# Antibody mutations at the Trp-Cys-Gly-Val surface of a Klebsiella oxidoreductase

The antibody Fv covered a surface of the Klebsiella pneumoniae protein disulfide oxidoreductase where a loop ran into a helix, flanked by aromatic and basic side chains.

Target sequence: MDYFRQPALPQNVSATSLQTLDGRTLDLNAISQQKPLLLYVWATWCGVCRYTTPSVASLAADGGNVLTVALRSGDNVTLEKWLTRKKLALPTVNDPSGQLARQWDIQVTPTLVVISQGEVKSVTTGWTSSWGMRLRLWLASW

Starting Fv: VH: EVTLKESGPALVKPTQTLTLTCTFSGFSLSSSTDIVGWIRQPPGKALEWLANIVSKDLKVYNPSLKNRLTISKDTSKNQVVLTMTNMDPVDTATYYCARERNGEFDVWGQGTMVTVSS VL: DIQMTQSPSSLSASVGDRVTITCLASEDDPLSLAWYQQKPGKAPKLLIYAASTLASGVPSRFSGSGSGTDYTLTISSLQPEDFATYYCQQSTSPYTTFGGGTKVEIK

Co-folded model of the target and the binder:
């Protein structure tokens, strides 16, 4: 029976500055203001992520508000190459040392965090269907 | 340390159903990064992937065998169970369970030999 | 239906030889390409993943290369413990396929 635990995120989400692979600086509080954000923590070595990441990509392609964090998946050049070869056009923050995941107390991949107006609304670990992701985002808009 | 071990009958008669159990330790399947898969190998022949269990709601089967395979898990016992129906002598093989990490199987059980014979 | 073609099916070589095994993958996806070593009576062991990355503890005489659909496993100087059967494997969503294997024998 696996331990399930909601990750702790910084209380002041507006103070967290994240940089995407393409050089944009993002603030979790700011990007979750207009509609709920799906924060997706994954890794290139994660078996379950092989099945979850395509659903996240589909959600993003449909206009969903998505940011991904790649955990211990190599440096920026390696990760960009990986994403390009897999044809994954996802806004991505690299966490090559795992420092962000440790700050957020995220110990399992995949982890899906729904954030609205800077507040965590739900946390799911393990495989989640495309419908499950969309439902959680929809519920968080209320 | 990650380990996996297969268990089940060594001999099965044609048309019978084979049930194999993989008992593992060092990781968990509930909220785990890791997946367990089953691979078989007839004597002197190539490896053939059978199935992966991703979650209780998502299971993936080799398309050529999907009508004969069922995979399930018991996370409280750290076990994965594979069932294969309508066994035939051509299904004689060593059956392995293994941990899958994004397409590659990095830790394997020792395998269990299953002979299908009258 | 994904089919992996591996060649040769067997080869004989001497200790110290350079050995090359090829795998024709069904898709141009080197990140899904892995190599395994299997000794008689033993389970397979992961050697290489993502076409060219050595798994932990694998000697540096093993290397993987290739792109497109053509992939190669090379043993730069064959050692006595390298006599085994080698399998390539490609994982595509959602399935996994192994090549037919290459048996490497001592001459």
């Amino acid at each position: 029976m696996d331990y399930f635990r909601q990750p702790a995120l910084p209380q002041n989400v507006s103070a967290t500055s994240l940089q995407t692979l393409d050089g944009r600086t993002l603030d979790l509080n700011a990007i979750s203001q207009q509609k709920p954000l799906l924060l997706y923590v994954w890794a290139t070595w994660c078996g379950v992520c092989r099945y979850t990441t395509p659903s996240v990509a589909s959600l993003a392609a449909d206009g969903g508000n998505v940011l991904t964090v790649a955990l211990r998946s190599g440096d920026n050049v390696t990760l960009e190459k990986w994403l390009t070869r897999k044809k994954l056009a996802l806004p991505t923050v690299n966490d090559p040392s795992g420092q962000l995941a440790r700050q957020w107390d995220i110990q399992v991949t995949p982890t899906l965090v729904v954030i609205s107006q800077g507040e965590v609304k739900s946390v799911t670990t393990g495989w989640t269907s495309s419908w499950g992701m969309r439902l959680r985002l929809w519920l968080a808009s209320w | 340390e990650v380990t996996l071990k297969e268990s089940g009958p060594a001999l099965v008669k044609p048309t019978q159903t084979l049930t194999l159990t993989c008992t593992f330790s060092g990781f968990s399947l509930s909220s785990s990064t890791d997946i367990v898969g089953w691979i078989r190998q007839p004597p002197g022949k190539a490896l053939e992937w059978l199935a992966n269990i991703v979650s209780k709601d998502l299971k993936v089967y080799n398309p050529s065998l999907k009508n004969r395979l069922t995979i399930s898990k018991d996370t409280s016992k750290n076990q994965v169970v594979l069932t294969m129906t309508n066994m035939d002598p051509v299904d004689t093989a060593t059956y392995y369970c293994a941990r899958e990490r994004n397409g590659e199987f990095d830790v394997w059980g020792q395998g269990t030999m299953v002979t299908v014979s009258s | 239906d994904i089919q992996m073609t591996q060649s040769p099916s067997s080869l004989s070589a001497s200790v110290g030889d350079r050995v090359t095994i090829t795998c024709l993958a069904s898709e141009d996806d080197p990140l899904s390409l892995a190599w395994y070593q299997q000794k008689p009576g033993k389970a397979p062991k992961l050697l290489i993943y993502a076409a060219s990355t050595l798994a932990s503890g694998v000697p540096s005489r093993f290397s993987g290369s290739g792109s497109g659909t053509d992939y190669t496993l090379t043993i730069s100087s064959l050692q006595p413990e390298d006599f085994a059967t080698y399998y390539c494997q490609q994982s595509t969503s959602p399935y996994t396929t192994f090549g037919g294997g290459t048996k490497v024998e001592i001459k």

HC and LC mark the antibody's heavy and light chains, and residues without either label belong to the target. Numbering is sequential along each chain.

Initially, the HC lay across Thr44 to Val48, Tyr51 and Trp127, the LC reached Trp82, Arg85 and Lys86, and both met Arg50. All structures and binding effects here, however plausible, were computed rather than measured. Each design was compared with the template, the best design up to that point.

## 1. HC Ser28Thr and HC Ser55Val

Together, HC Ser28Thr and HC Ser55Val sharply decreased predicted affinity. HC Ser55 had rested against Trp127, while HC Ser28 had no lasting contact. Valine's branched side chain may have fitted poorly beside the indole, but the complex could not be modelled reliably. The starting Fv remained the template.

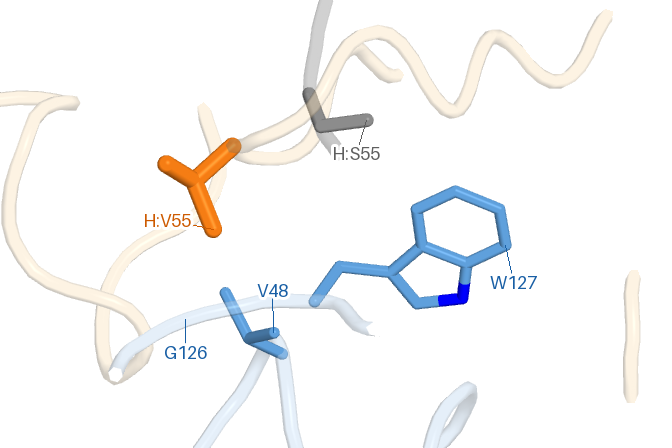
HC Ser55Val is overlaid on the earlier pose near Val48, Gly126 and Trp127, with the old side chain gray, the new one orange and target residues blue. Here and below, any dashes link polar atoms that lie close in one sampled model; the description keeps to bonds found in a majority of the models.

## 2. HC Asp34Leu and HC Leu58Ile

Predicted affinity decreased greatly with HC Asp34Leu and HC Leu58Ile, and neither was kept. HC Asp34 had grazed Val48, and HC Leu58 had lain against Tyr51 and Trp127. Moving the branch nearer the backbone could have disturbed that aromatic packing, although no dependable pose emerged to support this.

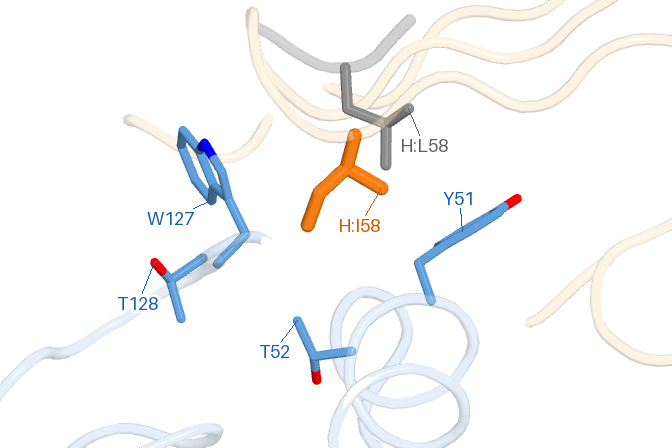
HC Leu58Ile is shown with Tyr51, Thr52, Trp127 and Thr128.

## 3. LC Ala55Gln and LC Thr92Ser

LC Ala55Gln with LC Thr92Ser increased predicted affinity and became the template. LC position 55 still made no steady contact, and LC Ser92 kept the backbone hydrogen bond to Arg50, so local contacts did not explain the gain. Elsewhere, HC Asn102 traded Trp45 for Arg50, the LC Ala50 backbone bonded to Arg85, and LC Asp29 lost its salt bridge to Lys86.

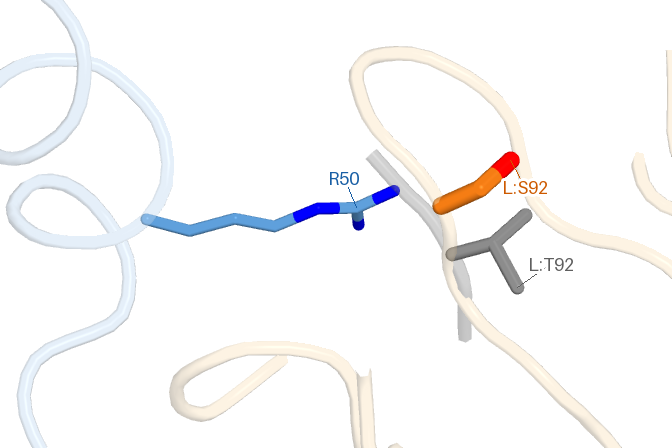
LC Thr92Ser appears beside Arg50.

## 4. HC Ile35Met, LC Leu31Ile and LC Ser92Tyr

A large decrease in predicted affinity followed HC Ile35Met, LC Leu31Ile and LC Ser92Tyr. The methionine retained Gly47 and Tyr51 but lost Val48. LC Ile31 left Lys86, which LC Tyr92 now touched instead of bonding to Arg50. HC Thr33 also lost its backbone bonds to Gly47 and Val48, suggesting poorer seating on the helix. The template stood.

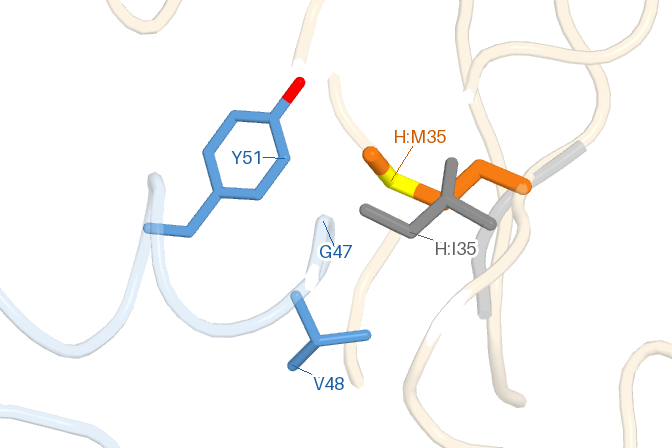
HC Ile35Met is drawn with Gly47, Val48 and Tyr51.

## 5. HC Ser31Arg, HC Asn102Arg and LC Tyr95Ser

Combining HC Ser31Arg, HC Asn102Arg and LC Tyr95Ser decreased predicted affinity steeply, and all were dropped. HC Asn102 had bonded to the Thr44 backbone and touched Arg50 and Trp82, whereas arginine met only Trp45. HC Arg31 found no partner, and LC Ser95 preserved the backbone bond to Arg50. A long cation at HC position 102 may have suited this basic neighbourhood poorly.

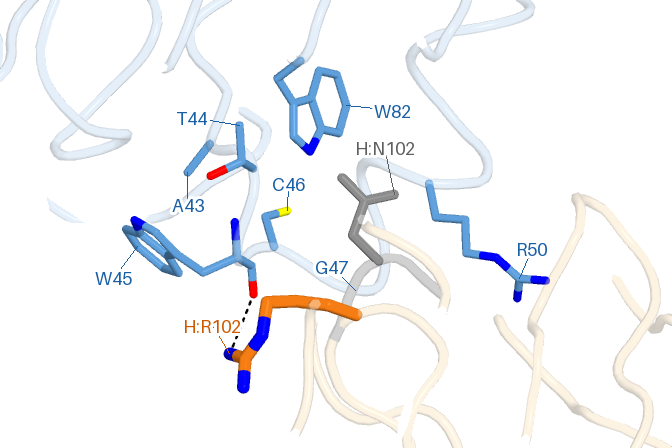
HC Asn102Arg is shown among Thr44, Trp45, Arg50 and Trp82.

## 6. HC Ser32Gly, HC Gly103Leu and LC Leu31Phe

Predicted affinity increased with HC Ser32Gly, HC Gly103Leu and LC Leu31Phe, which were carried forward. Where HC Gly103 had only brushed Arg50, leucine covered Trp45, Cys46, Gly47 and Arg50. LC position 31 exchanged Lys86 for Thr44, Thr78 and Trp82, while contact at HC position 32 stayed light.

The pose shifted: LC Glu27 gained a salt bridge to Lys86, and HC Thr33 lost its contacts with Trp45, Cys46 and Gly47. Burying more nonpolar surface probably helped, though no mutation was tested alone.

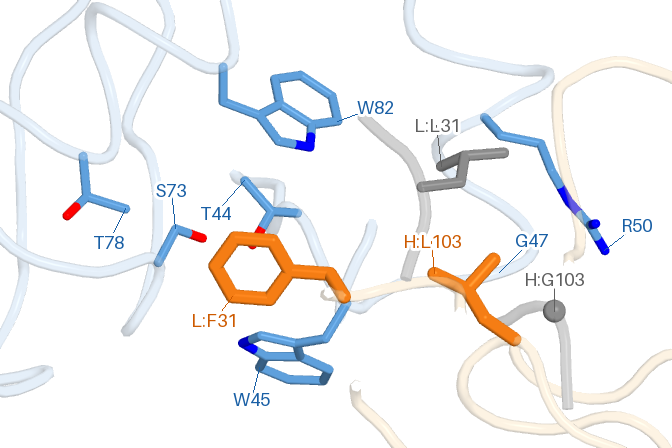
LC Leu31Phe and HC Gly103Leu appear near Thr44, Trp45, Arg50, Thr78 and Trp82, with the old binder overlaid on the new pose.

## 7. HC Val36Ala, HC Lys56Glu, HC Glu100Asp and LC Ser91Ala

HC Val36Ala, HC Lys56Glu, HC Glu100Asp and LC Ser91Ala decreased predicted affinity, leaving the template unchanged. The shorter HC Asp100 still paired with Arg50, LC position 91 still grazed it, and the other two sites stayed off the target. Contacts were even gained elsewhere, so the interface offered no clear explanation.

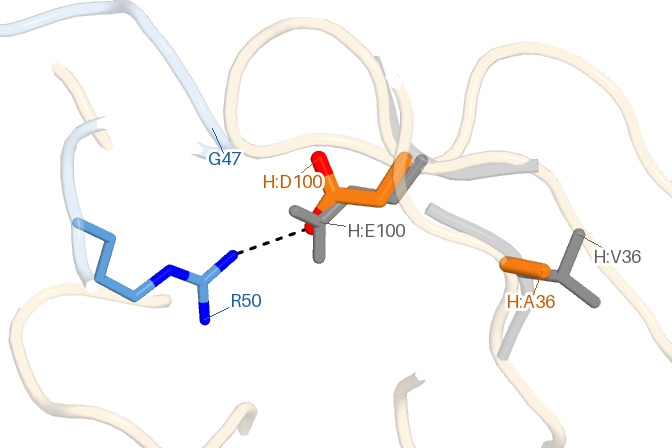
HC Glu100Asp and HC Val36Ala are drawn with Gly47 and Arg50.

## 8. HC Ser30Lys, HC Ile35Leu, HC Val54Thr and HC Asp57Ala

With HC Ser30Lys, HC Ile35Leu, HC Val54Thr and HC Asp57Ala, predicted affinity decreased markedly. HC Lys30 made no steady contact, HC Leu35 kept Val48, and HC Ala57 lost a faint touch on Trp127. HC Val54 had packed against Trp127, but threonine only skimmed it and Tyr51. A hydroxyl may have been unwelcome among these rings. None was retained.

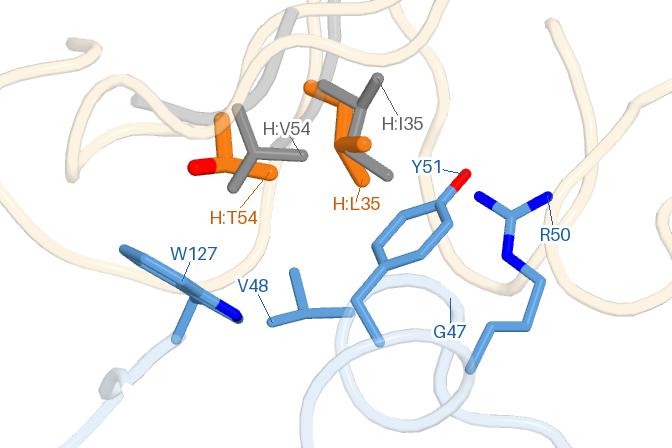
HC Ile35Leu and HC Val54Thr are shown near Val48, Tyr51 and Trp127.

## 9. HC Asp34Val, HC Arg101Leu, HC Glu104Arg and LC Ser91Ala

An increase in predicted affinity came with HC Asp34Val, HC Arg101Leu, HC Glu104Arg and LC Ser91Ala, making this the template. HC Val34 now brushed Val48, HC Leu101 lost a marginal contact with Gly47, HC position 104 stayed off the target, and LC position 91 still grazed Arg50. These small changes explained little. LC Phe31 gained Trp45, so the benefit may have been indirect, through loop shape.

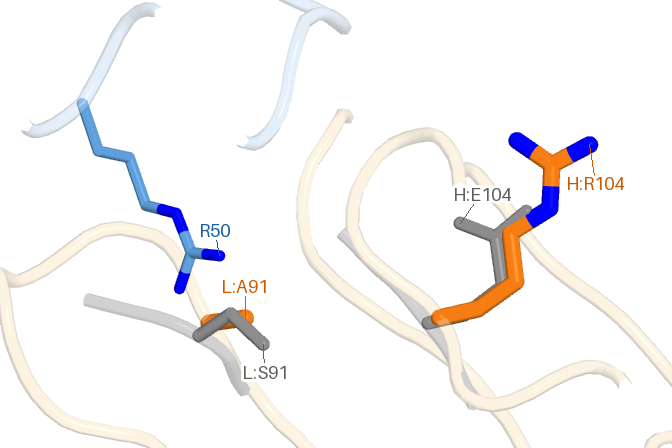
LC Ser91Ala and HC Glu104Arg appear with Arg50.

## 10. HC Gly32Asn, HC Val54Leu and HC Val60Ile

HC Gly32Asn, HC Val54Leu and HC Val60Ile greatly decreased predicted affinity and were discarded. HC Asn32 kept the template's backbone bond to Trp127 and added Gly126, while HC Ile60 stayed on Tyr51. HC Leu54 held Val48 but swapped Tyr51 for Trp127. The pose moved and LC Asp28 lost its salt bridge to Arg85, possibly because leucine needed more room.

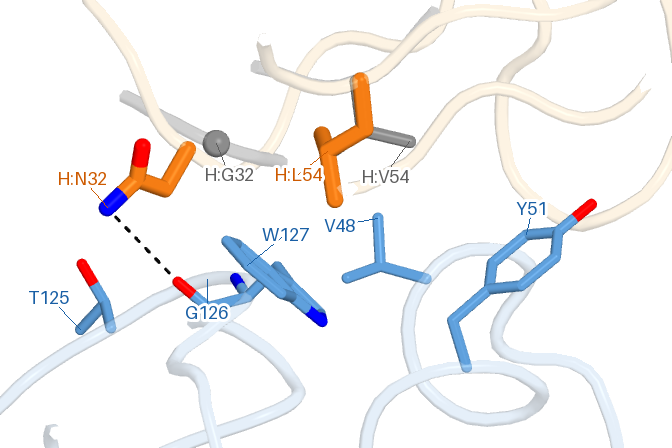
HC Gly32Asn and HC Val54Leu are drawn with Val48, Tyr51, Gly126 and Trp127.

## 11. HC Gly32Trp and HC Ile35Gln

After HC Gly32Trp and HC Ile35Gln, predicted affinity decreased sharply, so the template stayed. HC Gly32 had bonded to the Trp127 backbone, and HC Ile35 had covered Val48. The variant gave no trustworthy pose. Crowding by the indole and a polar amide against Val48 were both possible causes.

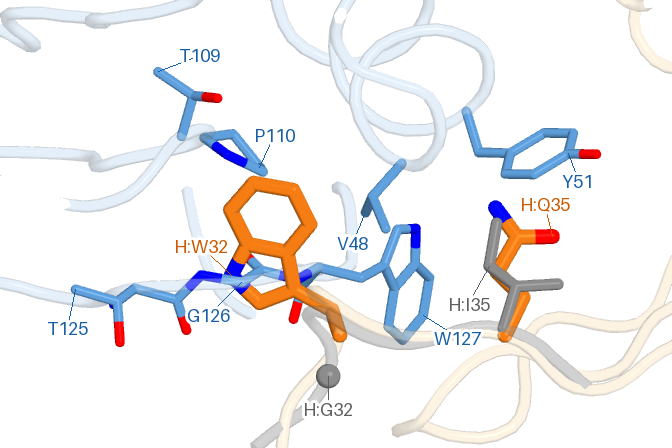
HC Gly32Trp and HC Ile35Gln are overlaid on the earlier pose near Val48, Tyr51, Gly126 and Trp127.

## 12. HC Gly32Ala, HC Leu103Val, LC Glu27Leu and LC Ala91Arg

The set of HC Gly32Ala, HC Leu103Val, LC Glu27Leu and LC Ala91Arg produced a large decrease in predicted affinity and was not kept. HC Ala32 preserved the Trp127 bond, but the shorter HC Val103 lost Gly47 and Arg50, and LC Leu27 could not pair with Lys86. LC Arg91 bonded to Tyr51 and the Gly47 backbone. Although LC Asp29 gained Arg50, salt bridges from HC Glu100 to Arg50 and LC Asp28 to Arg85 disappeared. The losses apparently outweighed the gains.

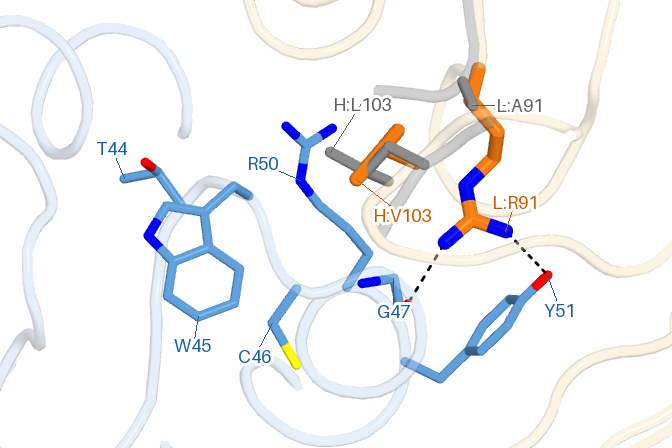
HC Leu103Val and LC Ala91Arg are shown with Trp45, Cys46, Gly47, Arg50 and Tyr51.

## 13. HC Val60Ile, HC Asn102Leu and LC Ser92Thr

Predicted affinity decreased steeply with HC Val60Ile, HC Asn102Leu and LC Ser92Thr, and the template was retained. HC Ile60 and HC Leu102 kept Tyr51 and Trp45 respectively, and the LC Thr92 backbone bonded to Arg50, which serine had only grazed. LC Phe31 lost Trp45, but that hardly explained so large an effect.

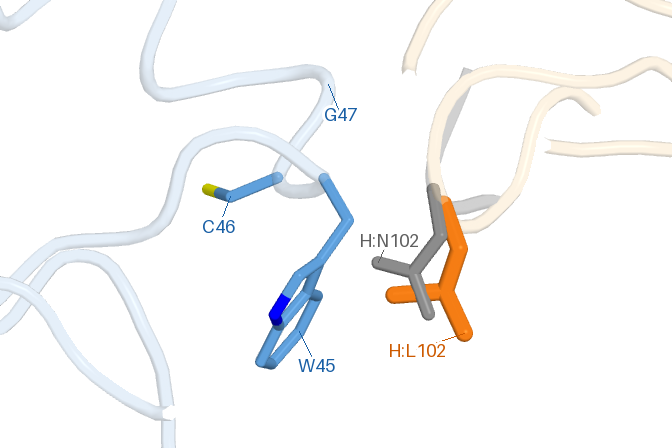
HC Asn102Leu appears beside Trp45, Cys46 and Gly47.

## 14. HC Gly32Asn, HC Val60Ile and LC Pro94Ser

HC Gly32Asn, HC Val60Ile and LC Pro94Ser left predicted affinity essentially unchanged and were not adopted. HC Asn32 kept its backbone bond and added packing against Gly126 and Trp127. HC Ile60 stayed on Tyr51, while LC Ser94 largely lost proline's hold on it. Design 10 shared both HC mutations, which pointed to HC Val54Leu as the likely liability there, unless LC Pro94Ser compensated here.

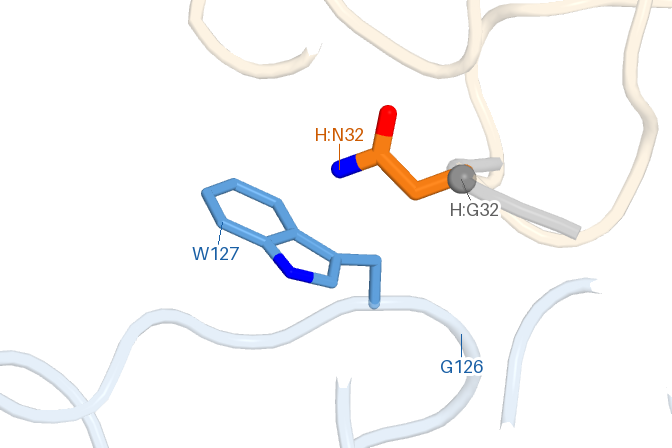
HC Gly32Asn is drawn with Gly126 and Trp127.

## The resulting antibody and what the target favored

Design 9 was the best overall, combining the mutations of designs 3, 6 and 9. Its predicted affinity was far above that of the starting Fv, and its interface was modelled with confidence.

Final Fv: VH: EVTLKESGPALVKPTQTLTLTCTFSGFSLSSGTVIVGWIRQPPGKALEWLANIVSKDLKVYNPSLKNRLTISKDTSKNQVVLTMTNMDPVDTATYYCARELNLRFDVWGQGTMVTVSS VL: DIQMTQSPSSLSASVGDRVTITCLASEDDPFSLAWYQQKPGKAPKLLIYAASTLQSGVPSRFSGSGSGTDYTLTISSLQPEDFATYYCQQASSPYTTFGGGTKVEIK

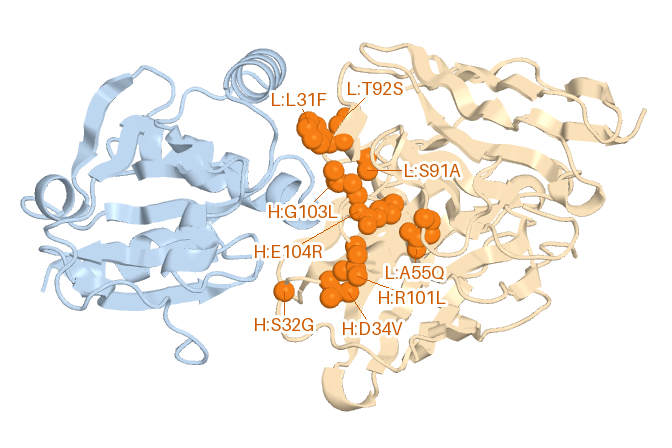
The whole final complex shows the target in pale blue and the antibody in pale orange, with side chains that differ from the start as orange spheres.

The predictions favored nonpolar cover on two patches. Around Trp45, HC Leu103 reached across to Arg50, and aromatic LC Phe31 extended to Thr78 and Trp82. Over Val48, Tyr51 and Trp127 lay the aliphatic HC Ile35, HC Val54, HC Leu58 and HC Val60. The basic residues were met by acids: HC Glu100 at Arg50, LC Asp28 at Arg85, and LC Glu27 and LC Asp29 at Lys86. HC position 32 bonded to Trp127 through its backbone, with glycine or apparently asparagine acceptable.

Because mutations always came in groups, what to avoid remained an inference. The predictions disfavored designs that replaced HC Ile35 or HC Asn102, made HC Val54 larger or polar, put tryptophan at HC position 32, or shortened HC Leu103 to valine while removing an acid facing Lys86.